# Side-chain changes in a minibinder against a CBS domain-containing protein

The target was a CBS domain-containing protein from the Bacteroidota/Chlorobiota group.

Target sequence: MIDLSCATRFALIKIVVAMTQTKTAMTIADIMSRDPECVAPDTSLMEIRQLLHHRGFHHLLVVEDEKLVGVISDRDVLRTISPFLDTRSETPRDVRTLAKQASDLMRDDPVQVTPDMTVQDAASLLLDHSISCLPVVADGAVVGIVTTKDMLEYYRSREM

Starting binder sequence: SAEMRKQLVDLTREQLGPFVTDPANRAEFERVLEQYRNGEITDQQLFRFLMELPERIHGPDFV

Structure prediction before any mutation:
């Protein structure tokens, strides 16, 4: 099932990139969040759910020994958890899904970018792969994250 | 240029048009695009309108 708000965000990215293609290119370093939320591969779904829900994050980076190994979105969690958790219909099997780990949920081998990549090239990667999150890696280590929401908010805040 | 304005209008209608289904929102969407095509509003005015559009079509929960 396609999320209409997600599709609208992709459409906006495509339009905004077209509107700005003649200006000096911004880089991922100019827009990235430098404090991405990272978890270990053995982090439980329970903790992952709490991080995404309580802190308002939509994406978590899975990192092992400073290396990016995967990405988890709030949609990955929703696809995995039982709809009966925290309800009267909850069973022990539903509760056991919370013991699943980041490595069980994550998309491994994620598309990633470097800080010096242009926003236009990064937008193309997001669109071509139908993804909303790009981990930023420099010298083998995670240094940031950029999302479609971050791109749109950055353009909004700097469009003068 | 007039050709660049037309190309951007065509792209915008193609990509966002399917999501703008409410008649009042659709009427405003088409009016703004035509104003831009005719040079009646600037790139910045169009940009501001488009950046606010998702909340109009999806509501305040668009994030």

All structures and changes in binding described here were computed, not measured at the bench.

## Helix 1 and the C-terminal region

The first mutant combined L16T and F19Y in binder helix 1. L16 had rested against target A11, L12 and I15, and F19 against target L4 and A7. Predicted affinity was lower, and the starting design remained the running best. The mutant could not be placed on the target with confidence. A small, polar threonine may have covered the nonpolar patch poorly, although this pair alone could not assign the loss to either change.

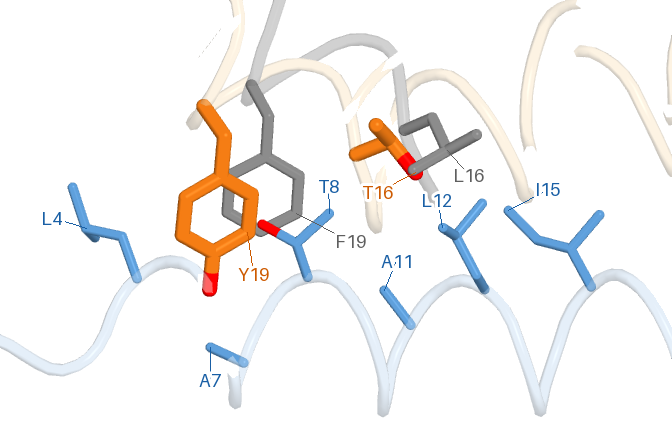
Binder changes F19Y and L16T, with old side chains in gray, new ones in orange, and target L4, A7, A11, L12 and I15 in blue. Only one of the repeated predictions is pictured each time, with dashes for its possible hydrogen bonds; the description keeps to bonds found in a majority of the models.

The next mutant paired L8W with F62H. Binder L8 had touched target M19, while F62, in the binder's C-terminal loop, had lain against target S5, T8 and R9. The result was a predicted loss, and no reliable binding arrangement emerged. Tryptophan may have been too bulky, or histidine too polar to replace phenylalanine.

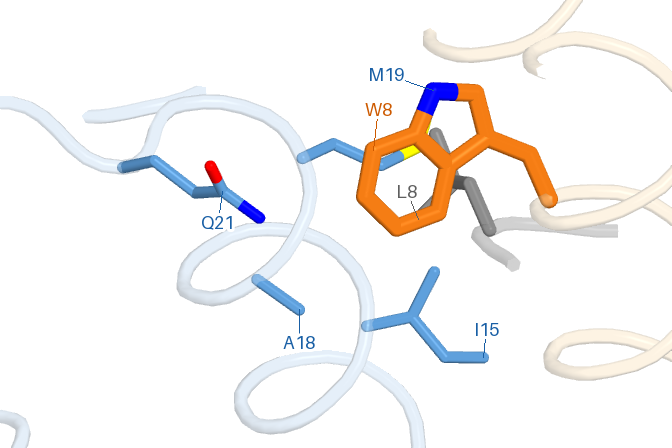
Binder change L8W, with target I15, A18, M19 and Q21.

M51E and V63K introduced two charges. Binder M51, in helix 3, had contacted target L152 and R156, with a backbone hydrogen bond to the latter, and V63 had touched target K149. Predicted affinity was about the same, and the pair was not kept. The binder sat differently, with E51 near the like-charged target E159 and K63 grazing target A7. These contacts did not explain the even outcome.

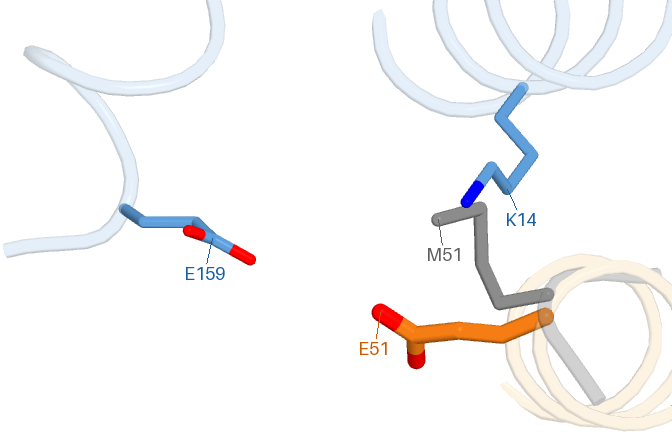
Binder change M51E, with target K14 and E159 and the old binder superimposed on the new pose.

F19Y was then made alone, adding a hydroxyl to the ring that had met target L4 and A7. The mutant was level with the running best by the score and was set aside. Tyrosine kept both contacts, and binder Q44 gained a hydrogen bond to the backbone of target M160. This tolerance pointed to L16T as the likelier cause of the first mutant's loss.

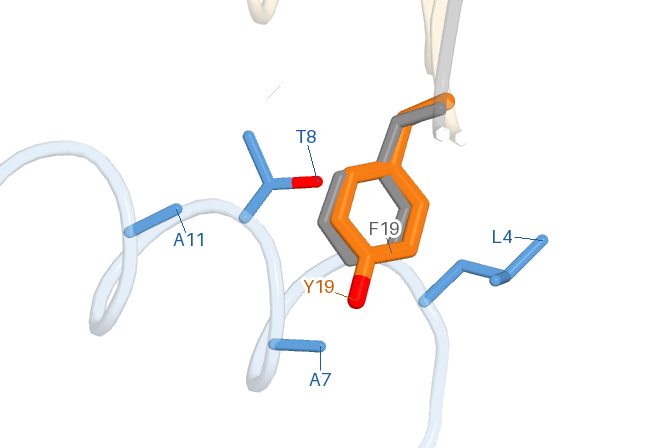
Binder change F19Y, with target L4, A7, T8 and A11.

## Around target M19

L46R placed a charge in binder helix 3, where leucine had leaned on target M19. Predicted affinity was far lower, and the complex could no longer be modelled with confidence. Methionine offers a charged group little compensation for the water it must shed, so arginine probably spoiled a hydrophobic contact.

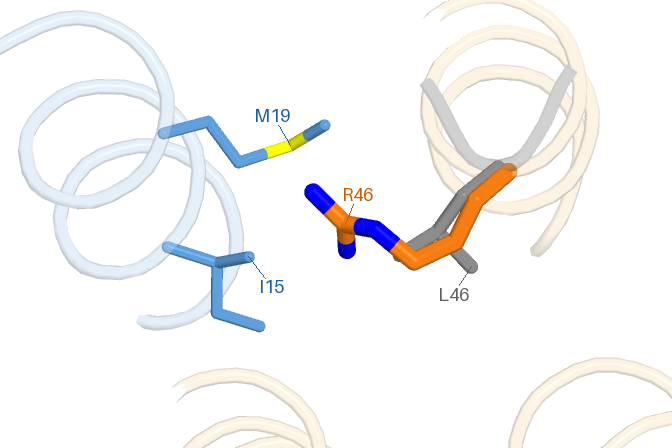
Binder change L46R, superimposed on the earlier pose, with target I15 and M19.

M4Q altered a residue early in binder helix 1 that had made no consistent contact with the target. There was no appreciable predicted gain or loss, and methionine stayed. Glutamine found no steady partner either, suggesting that the position contributed little in this design.

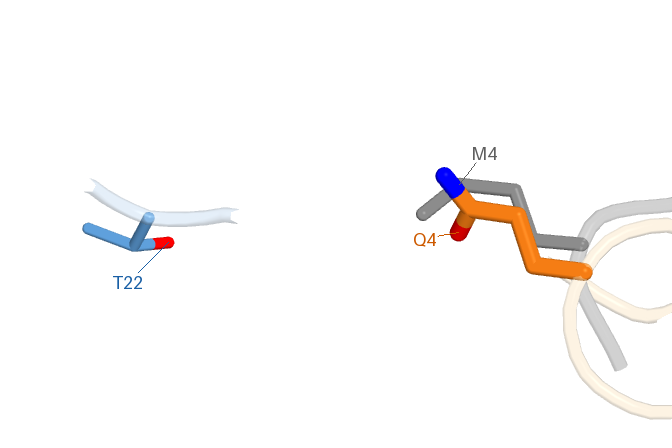
Binder change M4Q, with target T22.

Another mutant joined L8N to L50Y. Binder L8 had contacted target M19, and L50, in helix 3, had only brushed target L12, I15 and M19. The pair was expected to reduce affinity greatly and gave no dependable pose. Asparagine may have removed useful nonpolar surface, or tyrosine may have crowded a space that just accommodated leucine.

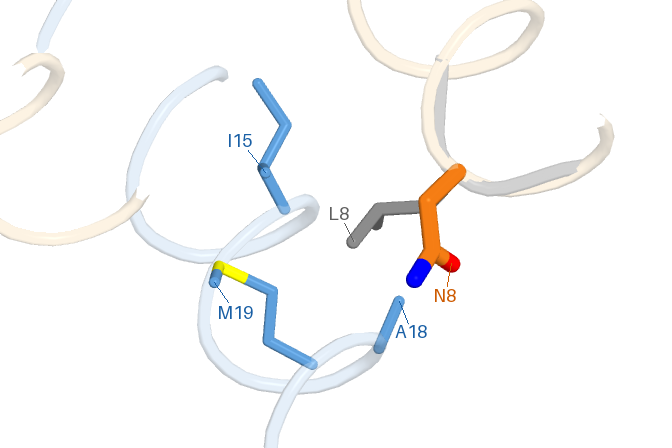
Binder change L8N, superimposed on the earlier pose, with target I15, A18 and M19.

## Helices 1 and 3 across the target's two ends

F19I and F47K replaced two aromatic residues. Binder F19 had touched target L4 and A7, and F47, in helix 3, had sat among target V16, M19, Y155 and R156. Predicted affinity was higher, and this mutant became the running best. I19 now met target T8. K47 lay against target M19 and M160 and formed hydrogen bonds to the backbone of target Y155 and R158.

Lysine plausibly suited this site because its hydrocarbon stem can lie on nonpolar residues while its amino group reaches carbonyls exposed at the end of a helix. Neither change was made alone, however, so the credit belonged to the pair.

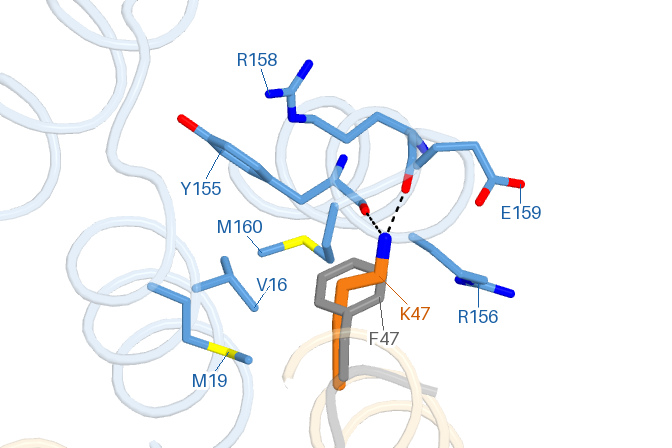
Binder change F47K, with target V16, M19, Y155, R156, R158 and M160.

On this background, Q15R and L16F enlarged neighbours in helix 1. Binder Q15 had contacted target A11 and K14, and L16 target A11 and I15. The mutant was inferior by the score. F16 reached target T8 and L12 as well, but R15 lay near the positive target K14, and binder H58 lost its hydrogen bond to target T8. Charge repulsion, or displacement by the larger ring, may have outweighed the added packing.

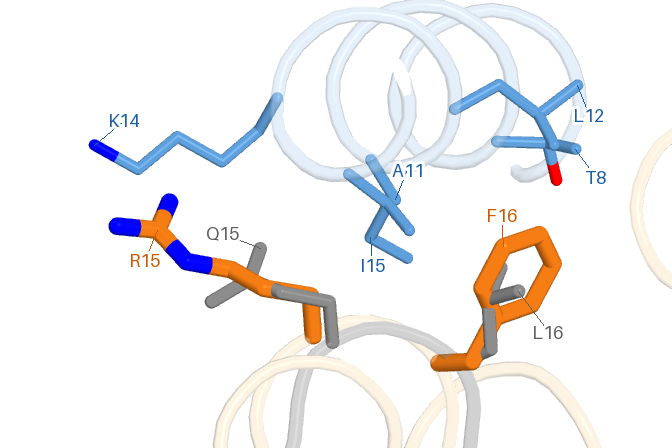
Binder changes L16F and Q15R, with target T8, A11, L12, K14 and I15.

D43N removed a negative charge from binder helix 3, where aspartate had made only glancing contact with target M19 and M160. It brought a predicted gain and was carried forward. N43 settled against target M19, and binder L8 reached target A18, although some contacts elsewhere were lost. A neutral amide was probably easier to hold beside methionine than a carboxylate of similar size.

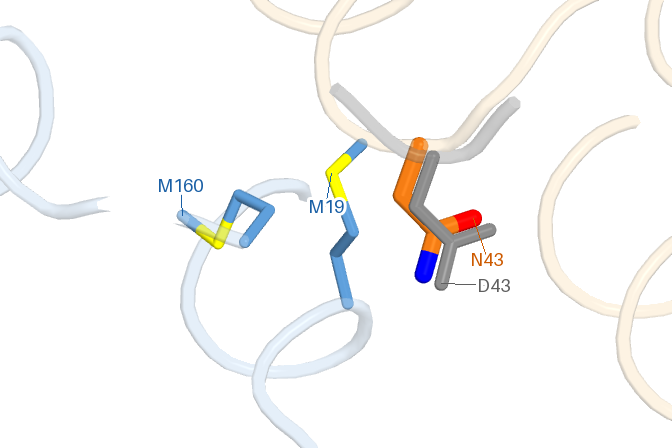
Binder change D43N, with target M19 and M160.

I19F and K47F restored both phenylalanines. In the running best, binder I19 had touched target L4, while K47 had contacted target V16, M19, R156 and M160 and hydrogen-bonded to the backbone of target Y155, R156 and R158. The predicted loss was large. Both rings packed against the target, but the lysine's hydrogen bonds disappeared, as did the one from binder Q44 to target M160. This supported a role for those bonds, though the two positions had again changed together.

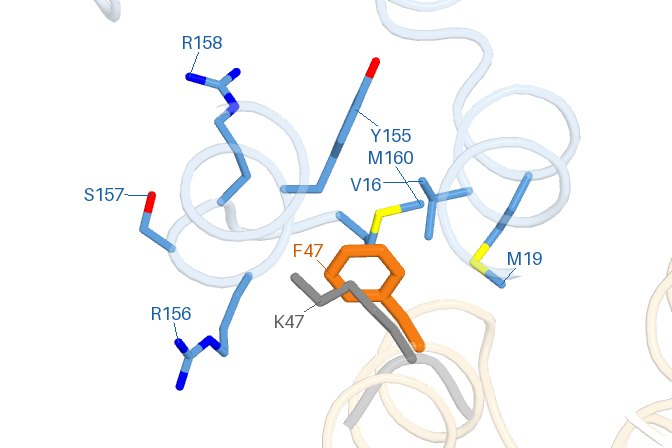
Binder change K47F, with target V16, M19, Y155, R156, R158 and M160.

L46R was next combined with L50F. Binder L46 had rested on target M19, and L50 had skimmed target L12 and I15. The mutant was far inferior to the running best by the score, and its placement was uncertain. L46R had done similar damage alone, so little could be inferred about L50F except that it offered no rescue.

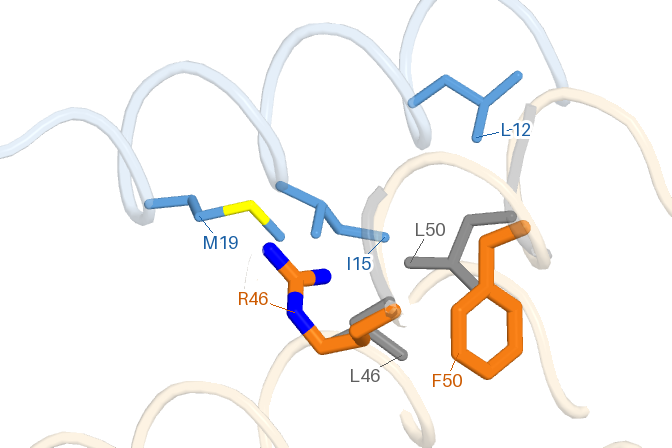
Binder changes L46R and L50F, superimposed on the earlier pose, with target L12, I15 and M19.

## The C-terminal loop and the helical face

L8I and V63L exchanged one aliphatic residue for another at each site. Binder L8 had touched target A18 and M19, whereas V63 by now had no consistent partner. The pair was expected to enhance affinity and became the running best. I8 kept the same partners, L63 lay against target T8, R9 and L12, and binder F62 gained contact with target L4. The longer terminal side chain may have anchored the loop, although a contribution from I8 could not be excluded.

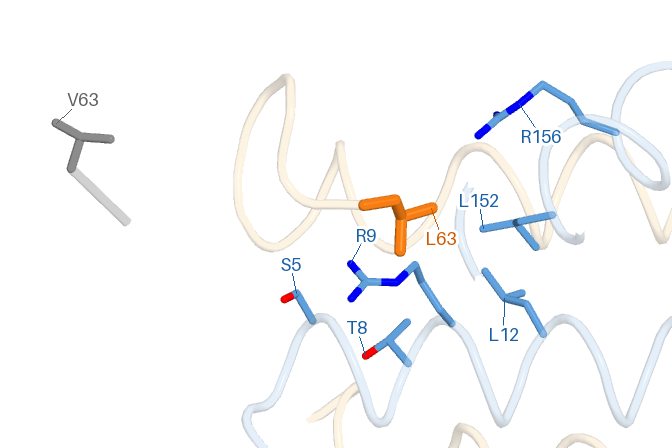
Binder change V63L, with target T8, R9 and L12 among the residues drawn and the old binder superimposed on the new pose.

L63R then changed only that terminal leucine, which had covered target T8, R9 and L12. Predicted affinity was lower, so leucine stayed. R63 made no lasting contact, and binder F62 lost target L4. Lost hydrophobic packing seemed a likelier cause than charge alone, since lysine had earlier been tolerated in place of valine, albeit alongside M51E and in another pose.

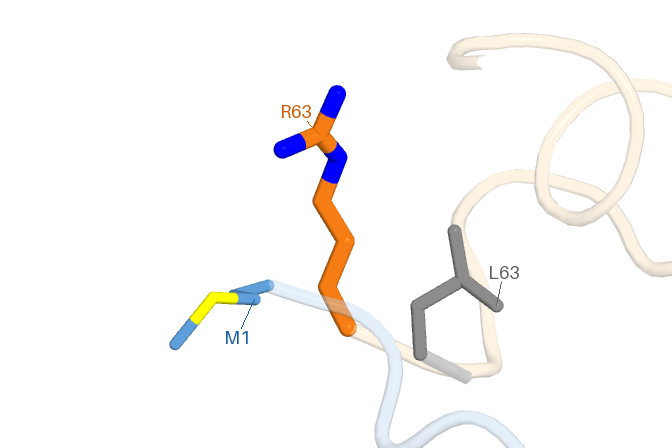
Binder change L63R, with target M1 and the old binder superimposed on the new pose.

K47E and L63W reversed one charge and enlarged the last residue. Binder K47 had bonded to the backbone of target Y155, R156 and R158, and L63 had contacted target T8, R9 and L12. A large predicted loss followed. E47 formed a salt bridge with target R158 but lacked the backbone bonds, and W63 moved over to target K149, L152 and R156. A carboxylate cannot donate hydrogen bonds to carbonyls, and the new contacts apparently did not make up for those given up at the two sites.

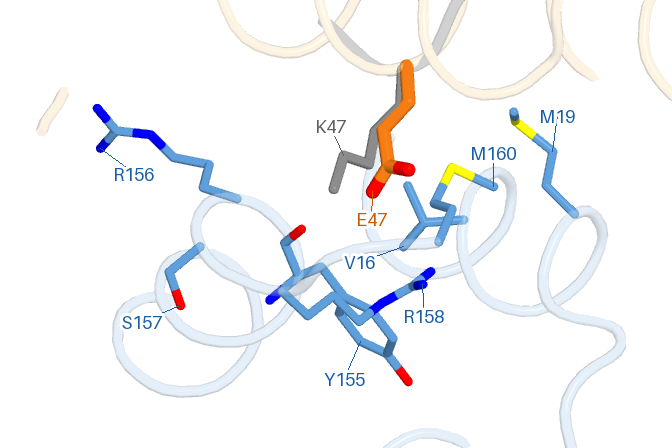
Binder change K47E, with target V16, Y155, R156, R158 and M160.

K47D was paired with F62V. Besides making its backbone bonds, binder K47 had lain against target V16, R156 and M160, and F62 had covered target L4, S5 and T8. Predicted affinity was far lower, and no trustworthy pose was found. The short, acidic aspartate probably could not replace lysine's interactions, and valine may have left the ring's site underfilled, but the effects were not separated.

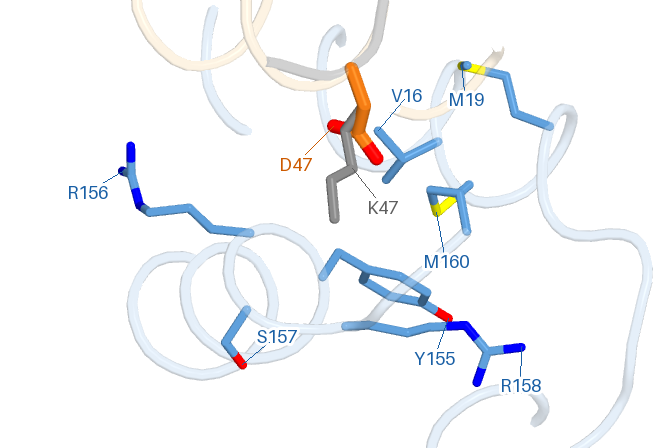
Binder change K47D, superimposed on the earlier pose, with target V16, Y155, R156, R158 and M160.

## The interface as a whole

The best design carried L8I, F19I, D43N, F47K and V63L. Its predicted affinity was far higher than that of the starting design, and its interface was modelled with confidence.

Final binder sequence: SAEMRKQIVDLTREQLGPIVTDPANRAEFERVLEQYRNGEITNQQLKRFLMELPERIHGPDFL

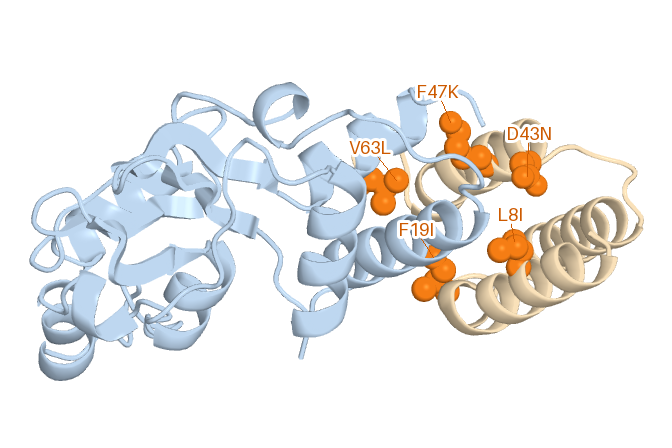
The whole final complex, with the target in pale blue, the binder in pale orange, and side chains that differ from the start as orange spheres.

The predictions favor a largely hydrophobic face against the target's N-terminal helix. On the binder, that means aliphatic residues at 8, 16 and 46, and neutral asparagine rather than aspartate at 43, beside target M19. In the loop, they favor phenylalanine at 62 and leucine at 63, facing the stretch from target L4 to L12. At the target's C-terminal end, where binder M51 supplies packing and Q44 a hydrogen bond, they favor a lysine at 47 that can reach the backbone, a preference seen together with isoleucine at 19.

The clearest things to avoid are arginine at binder position 46 and, less severely, at 63. Paired changes also argue, with less certainty, against acidic residues at 47, tryptophan or asparagine at 8, threonine at 16, aromatic rings at 50, histidine or valine at 62, and a positive charge at 15 next to target K14.